Mutating a minibinder against adenylyl-sulfate kinase

Target, adenylyl-sulfate kinase: MQRATNVTYQAHHVSRNKRGQVVGTRSGFRGCTVWLTGLSGAGKTTVSMALEEYLVCHGIPCYTLDGDNIRQGLNKNLGFTPEDREENVRRIAEVAKLFADAGLVCITSFISPYAQVNAKTF

Starting binder, 71 residues: EEEKEYRFGGLEVKIRQEDDVLVIYFKLGNPVYLFIIQLDFDDFENGSENFKFFVRIILDFLAEEDEERRR

The two are predicted to dock like this:
């Protein structure tokens, strides 16, 4: 049995700039990812939800990826082994990338893929 | 790659940019906690008006949160 060996990226016919015009991000704002990180128990989820509300009130389309919410759906098959925790972060990072590509500000409160900055600064 | 410090009311903020990542260091409330907001700006140009506008909104949010936690 032969597995598929020619999976390739399928390019969108819509540019990031054109998509930004539709989502309401003027002057070329095309979404981004915001990673809120810090010490455990620092109220990251509370700040993340407040930021989401603030951005919406200022007309900025955004969405928060909360780990507990994601584990109730997309990641419900993941436990808390080190391997599962790594996969959890990987999936969340991929979803955040998709949201940013679609023109939204994606807010997440996990250890950032830029971890060397976070760990050594704290 | 520059690190700049700002004082916004009682809030101290350090901002550092590395390629397409903006790192914002700040402390909220009393007791003081440290949070990092990293902004991933794929295809963003340094110093663009959208970038400045978004950063200003983030800083305004942080200042309001800091004041709320002080009350």

The binder's fourth strand ran alongside the target strand spanning Thr33 to Thr37, pairing with it through backbone hydrogen bonds. From that strand, binder Phe35 reached target Leu36, Ala42, Lys44 and Val47. The binder's helix laid Phe54, Ile57 and Phe61 on a largely hydrophobic target surface that included Val34, Leu51, Tyr54, Leu55 and Ile60. Between strand and helix, a binder loop faced target Arg16 and Phe29.

All structures and binding changes here are computed predictions, not experimental observations. Each design was built from and compared with the working design, the best so far, and its mutations were kept only if it improved on it.

1. When I36W+Q38L was modeled, the complex was about as stable as before. Binder Ile36 and Gln38 had made backbone hydrogen bonds to target Thr37 and Trp35, but the binder shifted and both replacements only grazed the target strand. The contacts do not explain why these losses cost so little.

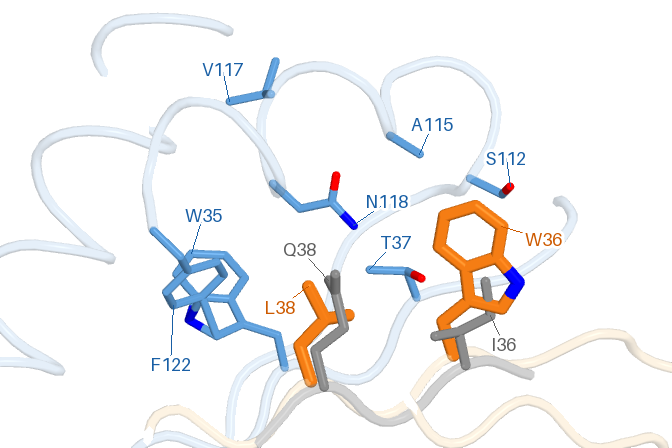
I36W+Q38L near target Trp35, Thr37 and Phe122, with old side chains in gray, new ones in orange and target residues in blue. The close-ups each come from a single predicted structure, whose polar contacts are dashed; only those that persist from model to model count as bonds in the text.

2. Y25F+F35L+F41Y left predicted binding essentially unchanged. Binder residue 25 moved from target Thr121 to Phe122, Leu35 lay on target Val34 and Leu36, and residue 41 still had no lasting contact. The strands paired in a new register, with binder Leu34 bonded to target Thr37 and binder Ile36 to target Trp35, perhaps replacing what was lost.

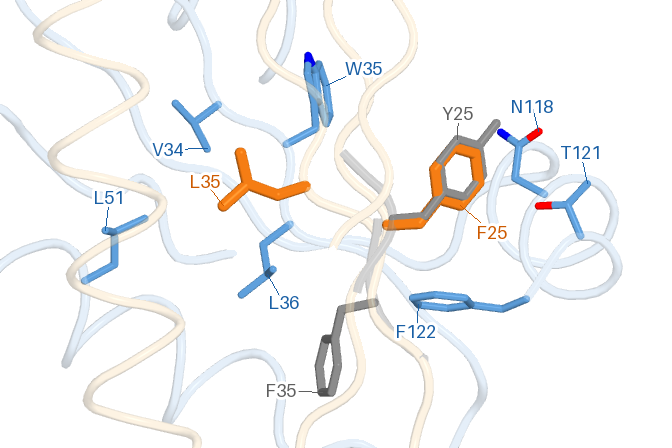
F35L and Y25F near target Val34, Leu36 and Phe122, with the old binder overlaid on the new pose.

3. With L28A+I37Y, the binder was expected to bind less strongly. Binder Ile37 had rested on target Val34 and Leu36, whereas Tyr37 met target Thr33 and Phe122 in a shifted pose. Ala28 gave up a faint contact with target Val47. The tyrosine may have been too bulky for the isoleucine's place, though both mutations could have contributed.

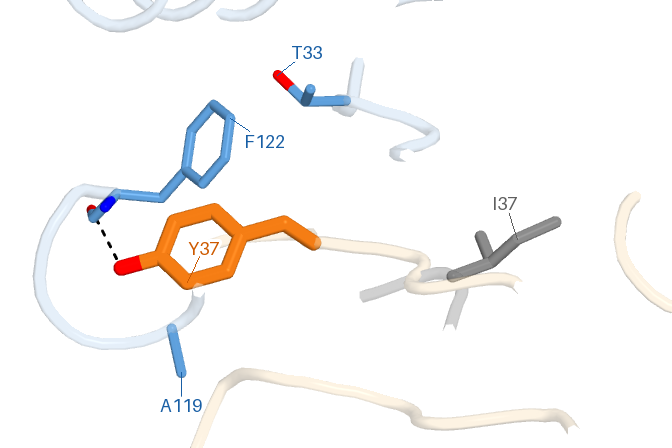
I37Y with target Thr33, Ala119 and Phe122, the old binder superimposed on the new pose.

4. F44M+I57L favored binding in the model and gave a new working design. Binder Leu57 kept the isoleucine's contacts with target His58 and Ile60 but exchanged Tyr54 for Leu55, where its differently branched side chain may have fitted better. Met44 lost the phenylalanine's contact with target Phe29, while binder Glu45 gained a hydrogen bond to the backbone of target Arg30. Neither mutation was tested alone.

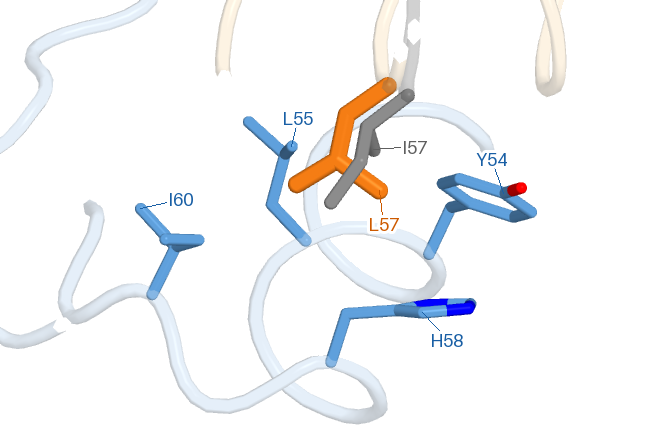
I57L among target Tyr54, Leu55, His58 and Ile60.

5. With F61N+E64I, the predicted grip on the target was far worse. Binder Phe61 had covered target Val47, Ala50, Leu51 and Tyr54, and binder Glu64 had hydrogen-bonded to that tyrosine. The mutant could not be placed reliably. A small, polar asparagine probably could not stand in for the ring on so hydrophobic a patch, and isoleucine cannot make the glutamate's hydrogen bond.

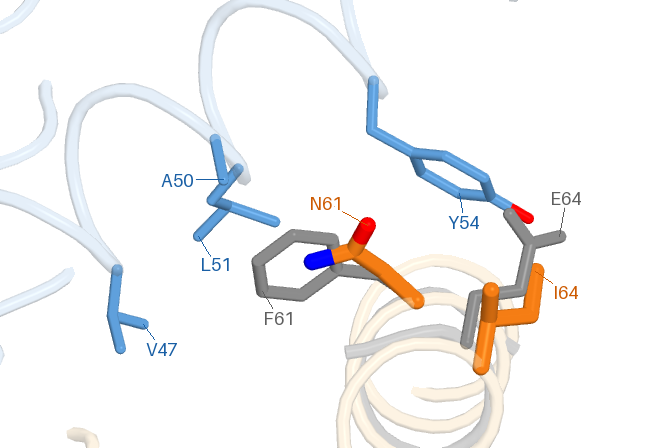
F61N+E64I beside target Val47, Ala50, Leu51 and Tyr54.

6. When D42P+N50S was introduced, the modeled complex was hardly different. Binder Pro42 replaced a salt bridge to target Arg30 with a backbone hydrogen bond, and binder Asp43 took over the bridge, which may have compensated. The shorter Ser50 lost the asparagine's hydrogen bond to the backbone of target Ser27.

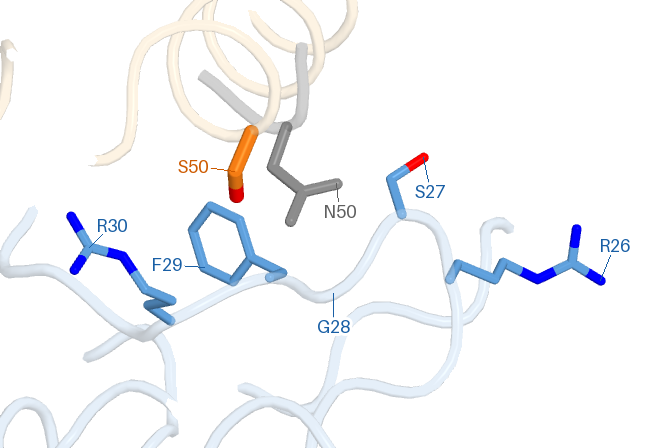
N50S beside the target loop from Arg26 to Arg30.

7. Modeling K27R+L57Y destabilized the complex. Binder Arg27 lost the lysine's contact with target Phe122. Tyr57 still met target His58 and Ile60, but lay against Tyr54 instead of Leu55, and binder Glu45 and Asn50 lost their hydrogen bonds to the target backbone. A large ring may have seated the helix less well than leucine did.

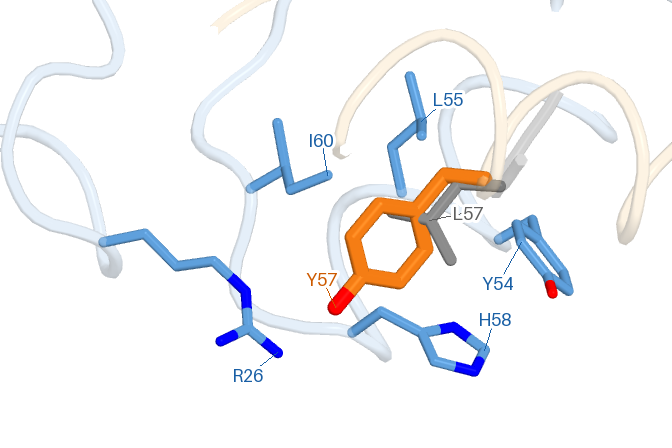
L57Y near target Tyr54, Leu55, His58 and Ile60.

8. F35K+M44Q greatly weakened predicted binding. The binder adopted a different pose, with Lys35 lying against target Trp35, away from the phenylalanine's site at target Leu36, Ala42, Lys44 and Val47. Gln44 had no stable contact, but the methionine had offered little. The likelier cause was putting a positive charge into a mostly nonpolar site bordered by a lysine.

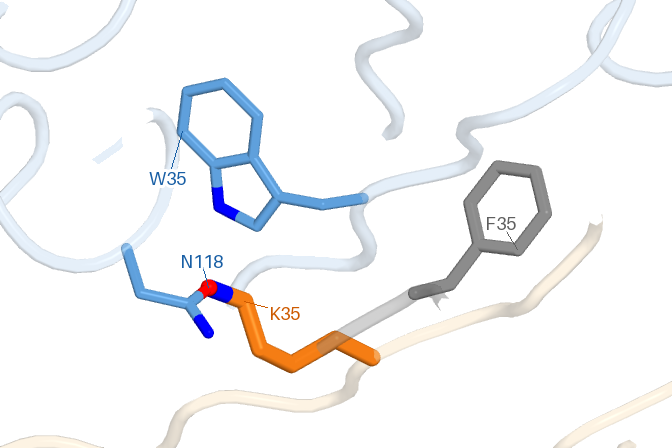
F35K with target Trp35 and Asn118, the old binder laid over the new pose.

9. Given Y33S+L57E+F61V, the binder was expected to bind far less strongly. Binder Ser33 only brushed target Ala42, where the tyrosine had packed. Glu57 hydrogen-bonded to target Tyr54 but left Leu55, His58 and Ile60, and Val61 fell short of target Val47. Binder Phe54 also lost target Val34. A new polar contact apparently could not repay so much lost hydrophobic packing.

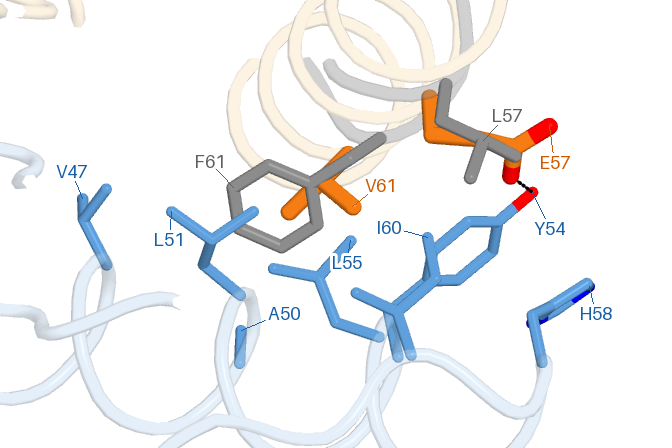
F61V and L57E near target Val47, Leu51, Tyr54, Leu55 and Ile60.

10. D40L+D60I+E65Y had a roughly neutral influence on computed binding. Binder Leu40 kept the backbone bond to target Thr33 and added contact with target Tyr114. Tyr65 settled on target Val47 and Ala50, while residue 60 remained peripheral. These gains may have been offset as binder Glu64 left target Tyr54 and binder Arg16 approached the like-charged target Lys120.

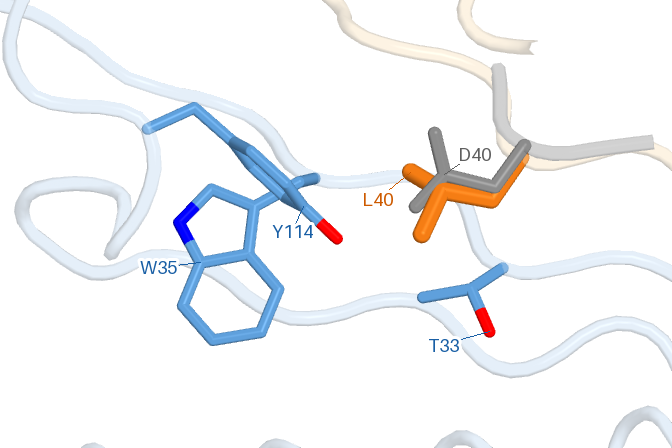
D40L with target Thr33, Trp35 and Tyr114.

11. With L34Q+L57F, the binder gripped the target far worse in the model. Binder residue 34 made only glancing contacts before and after. Phe57, however, left target Leu55, His58 and Ile60 for Ala50, Leu51 and Tyr54, the patch that binder Phe61 had occupied. As the pose shifted, binder Phe35 lost target Ala42 and Lys44. As in design 7, a ring seemed to suit position 57 poorly.

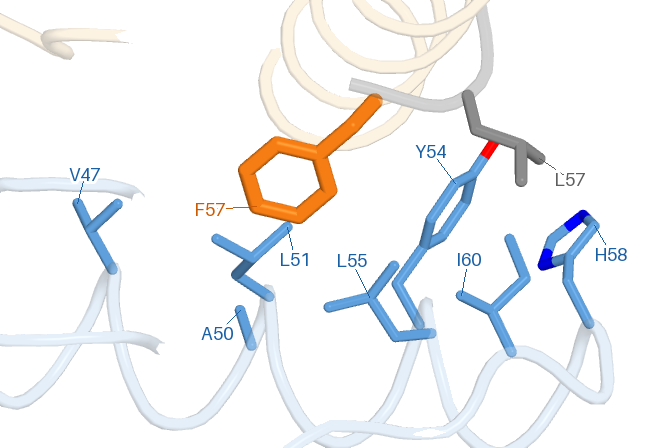
L57F with target Ala50, Leu51, Tyr54, Leu55, His58 and Ile60.

12. When E12Y+F61Y was introduced, the predicted complex was about as tight as before. Binder Tyr12 packed against target Phe122, which the glutamate had only skimmed. Tyr61 lost target Val47 but still covered Ala50, Leu51 and Tyr54. Retaining an aromatic ring probably preserved most of what Phe61 supplied.

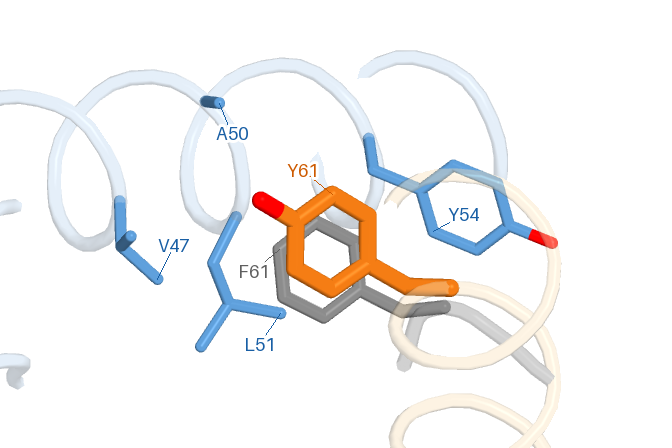
F61Y against target Val47, Ala50, Leu51 and Tyr54.

13. When D42P+M44E was modeled, the complex was largely unaffected. Binder Pro42 stayed against target Arg16 but lost the aspartate's salt bridge to target Arg30. Glu44 formed a bridge to that same arginine, which the methionine had scarcely reached. As in design 6, another acidic residue in the loop seemed able to do the job.

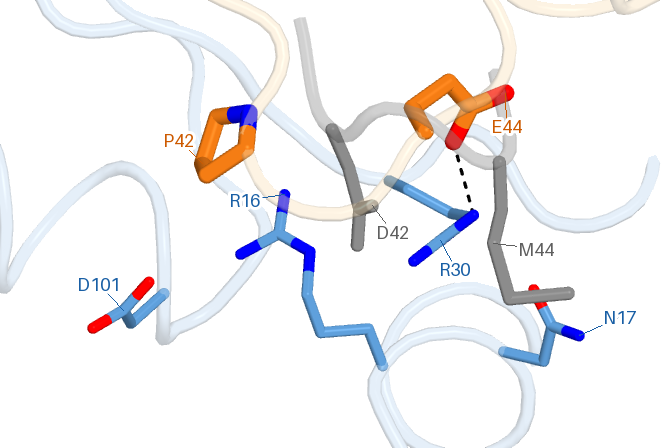
D42P+M44E near target Arg16, Asn17 and Arg30.

14. L34D+Q38T+D40Y strengthened predicted binding, and all three mutations passed into the working design. Binder Tyr40 kept the backbone bond to target Thr33 and added packing against target Trp35 and Phe122, aromatic partners well suited to its ring. Thr38, a residue that favors strands, retained the backbone bond to target Trp35, while Asp34 stayed at the fringe. The tyrosine offered the most visible explanation, but its effect was not isolated.

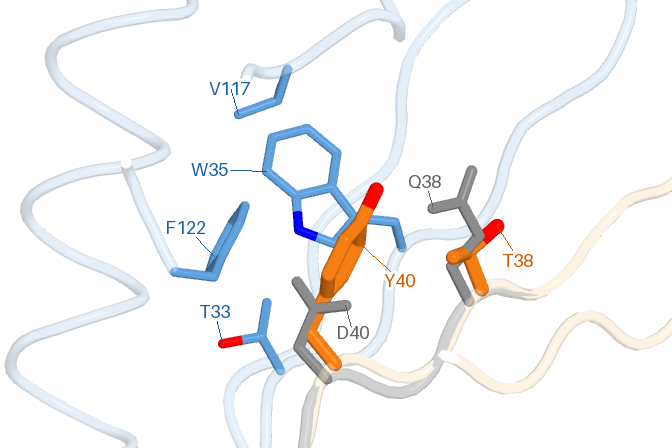
D40Y and Q38T with target Thr33, Trp35, Val117 and Phe122.

15. With F53L+I58T+F61T, the binder was expected to bind far less strongly, and no dependable placement emerged. Binder Phe53 had only grazed target Arg26 and binder Ile58 had no persistent contact, so the obvious loss was the ring of Phe61 on target Val47, Ala50, Leu51 and Tyr54. The other two mutations may have disturbed the binder's own packing.

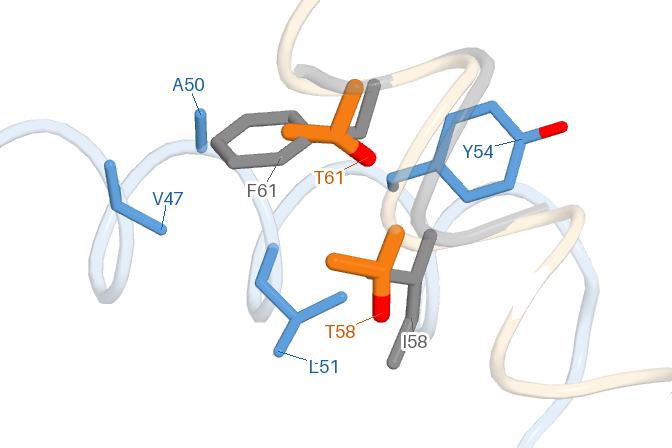
F61T and I58T near target Val47, Ala50, Leu51 and Tyr54.

16. F35L+F61T disfavored binding in the model. Binder Leu35 retained only target Ala42 from the phenylalanine's site, and Thr61 reached target Ala50 and Leu51 but neither Val47 nor Tyr54. Both smaller side chains thus let go of target Val47. The milder decline than in design 15 suggested that Thr61 had not been solely responsible there.

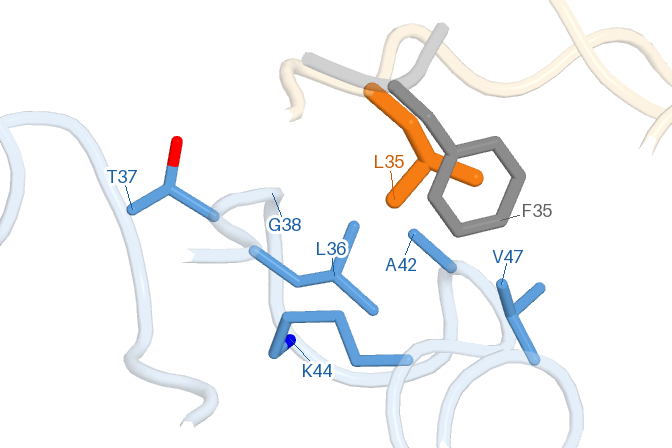
F35L near target Leu36, Ala42, Lys44 and Val47.

17. With F35L+D42K, the predicted grip was about the same. This time binder Leu35 held target Lys44 and Val47. Lys42 gave up the aspartate's salt bridges to target Arg16 and Arg30 and met target Phe122, while binder Glu18 and Val21 gained contact with target Ala119. Together with design 2, this suggested that leucine was tolerable at position 35 and that Thr61 was the larger problem in design 16.

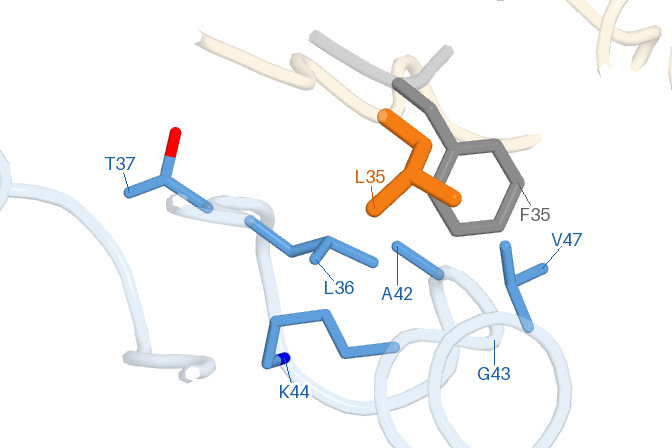
F35L with target Leu36, Ala42, Gly43, Lys44 and Val47.

The best binder was design 14, which carried L34D+Q38T+D40Y+F44M+I57L. It had a confidently modeled interface and was predicted to bind far better than the starting binder.

Final binder: EEEKEYRFGGLEVKIRQEDDVLVIYFKLGNPVYDFIITLYFDDMENGSENFKFFVRLILDFLAEEDEERRR

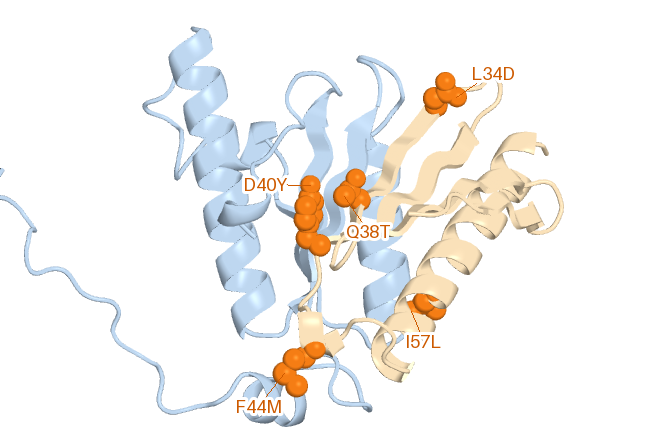
The whole final complex, with the target in pale blue, the binder in pale orange and side chains that differ from the start as orange spheres.

For this target, the predictions favored a paired strand backed by hydrophobic packing, though the roles of single residues are inferences from combined mutations. Binder positions 36, 38 and 40 supplied backbone bonds to target Thr37, Trp35 and Thr33, and the best design added a tyrosine at 40 against target Trp35 and Phe122. Position 35 called for a hydrophobic side chain, phenylalanine or leucine, near target Leu36 and Val47.

On the binder's helix, the predictions favored leucine at 57, facing target Leu55, His58 and Ile60, and an aromatic ring at 61, over target Ala50, Leu51 and Tyr54. Binder Phe54 packed against target Phe29, Cys32, Val34, Leu55 and Val105 but was never varied. The binder loop at 42 to 45 was more forgiving: acidic residues paired with target Arg16 and Arg30, yet no particular salt bridge appeared essential.

The changes to avoid, each seen only in designs with weaker predicted binding, were lysine at binder position 35, tyrosine at 37, an aromatic or acidic residue at 57, and a small side chain at 61.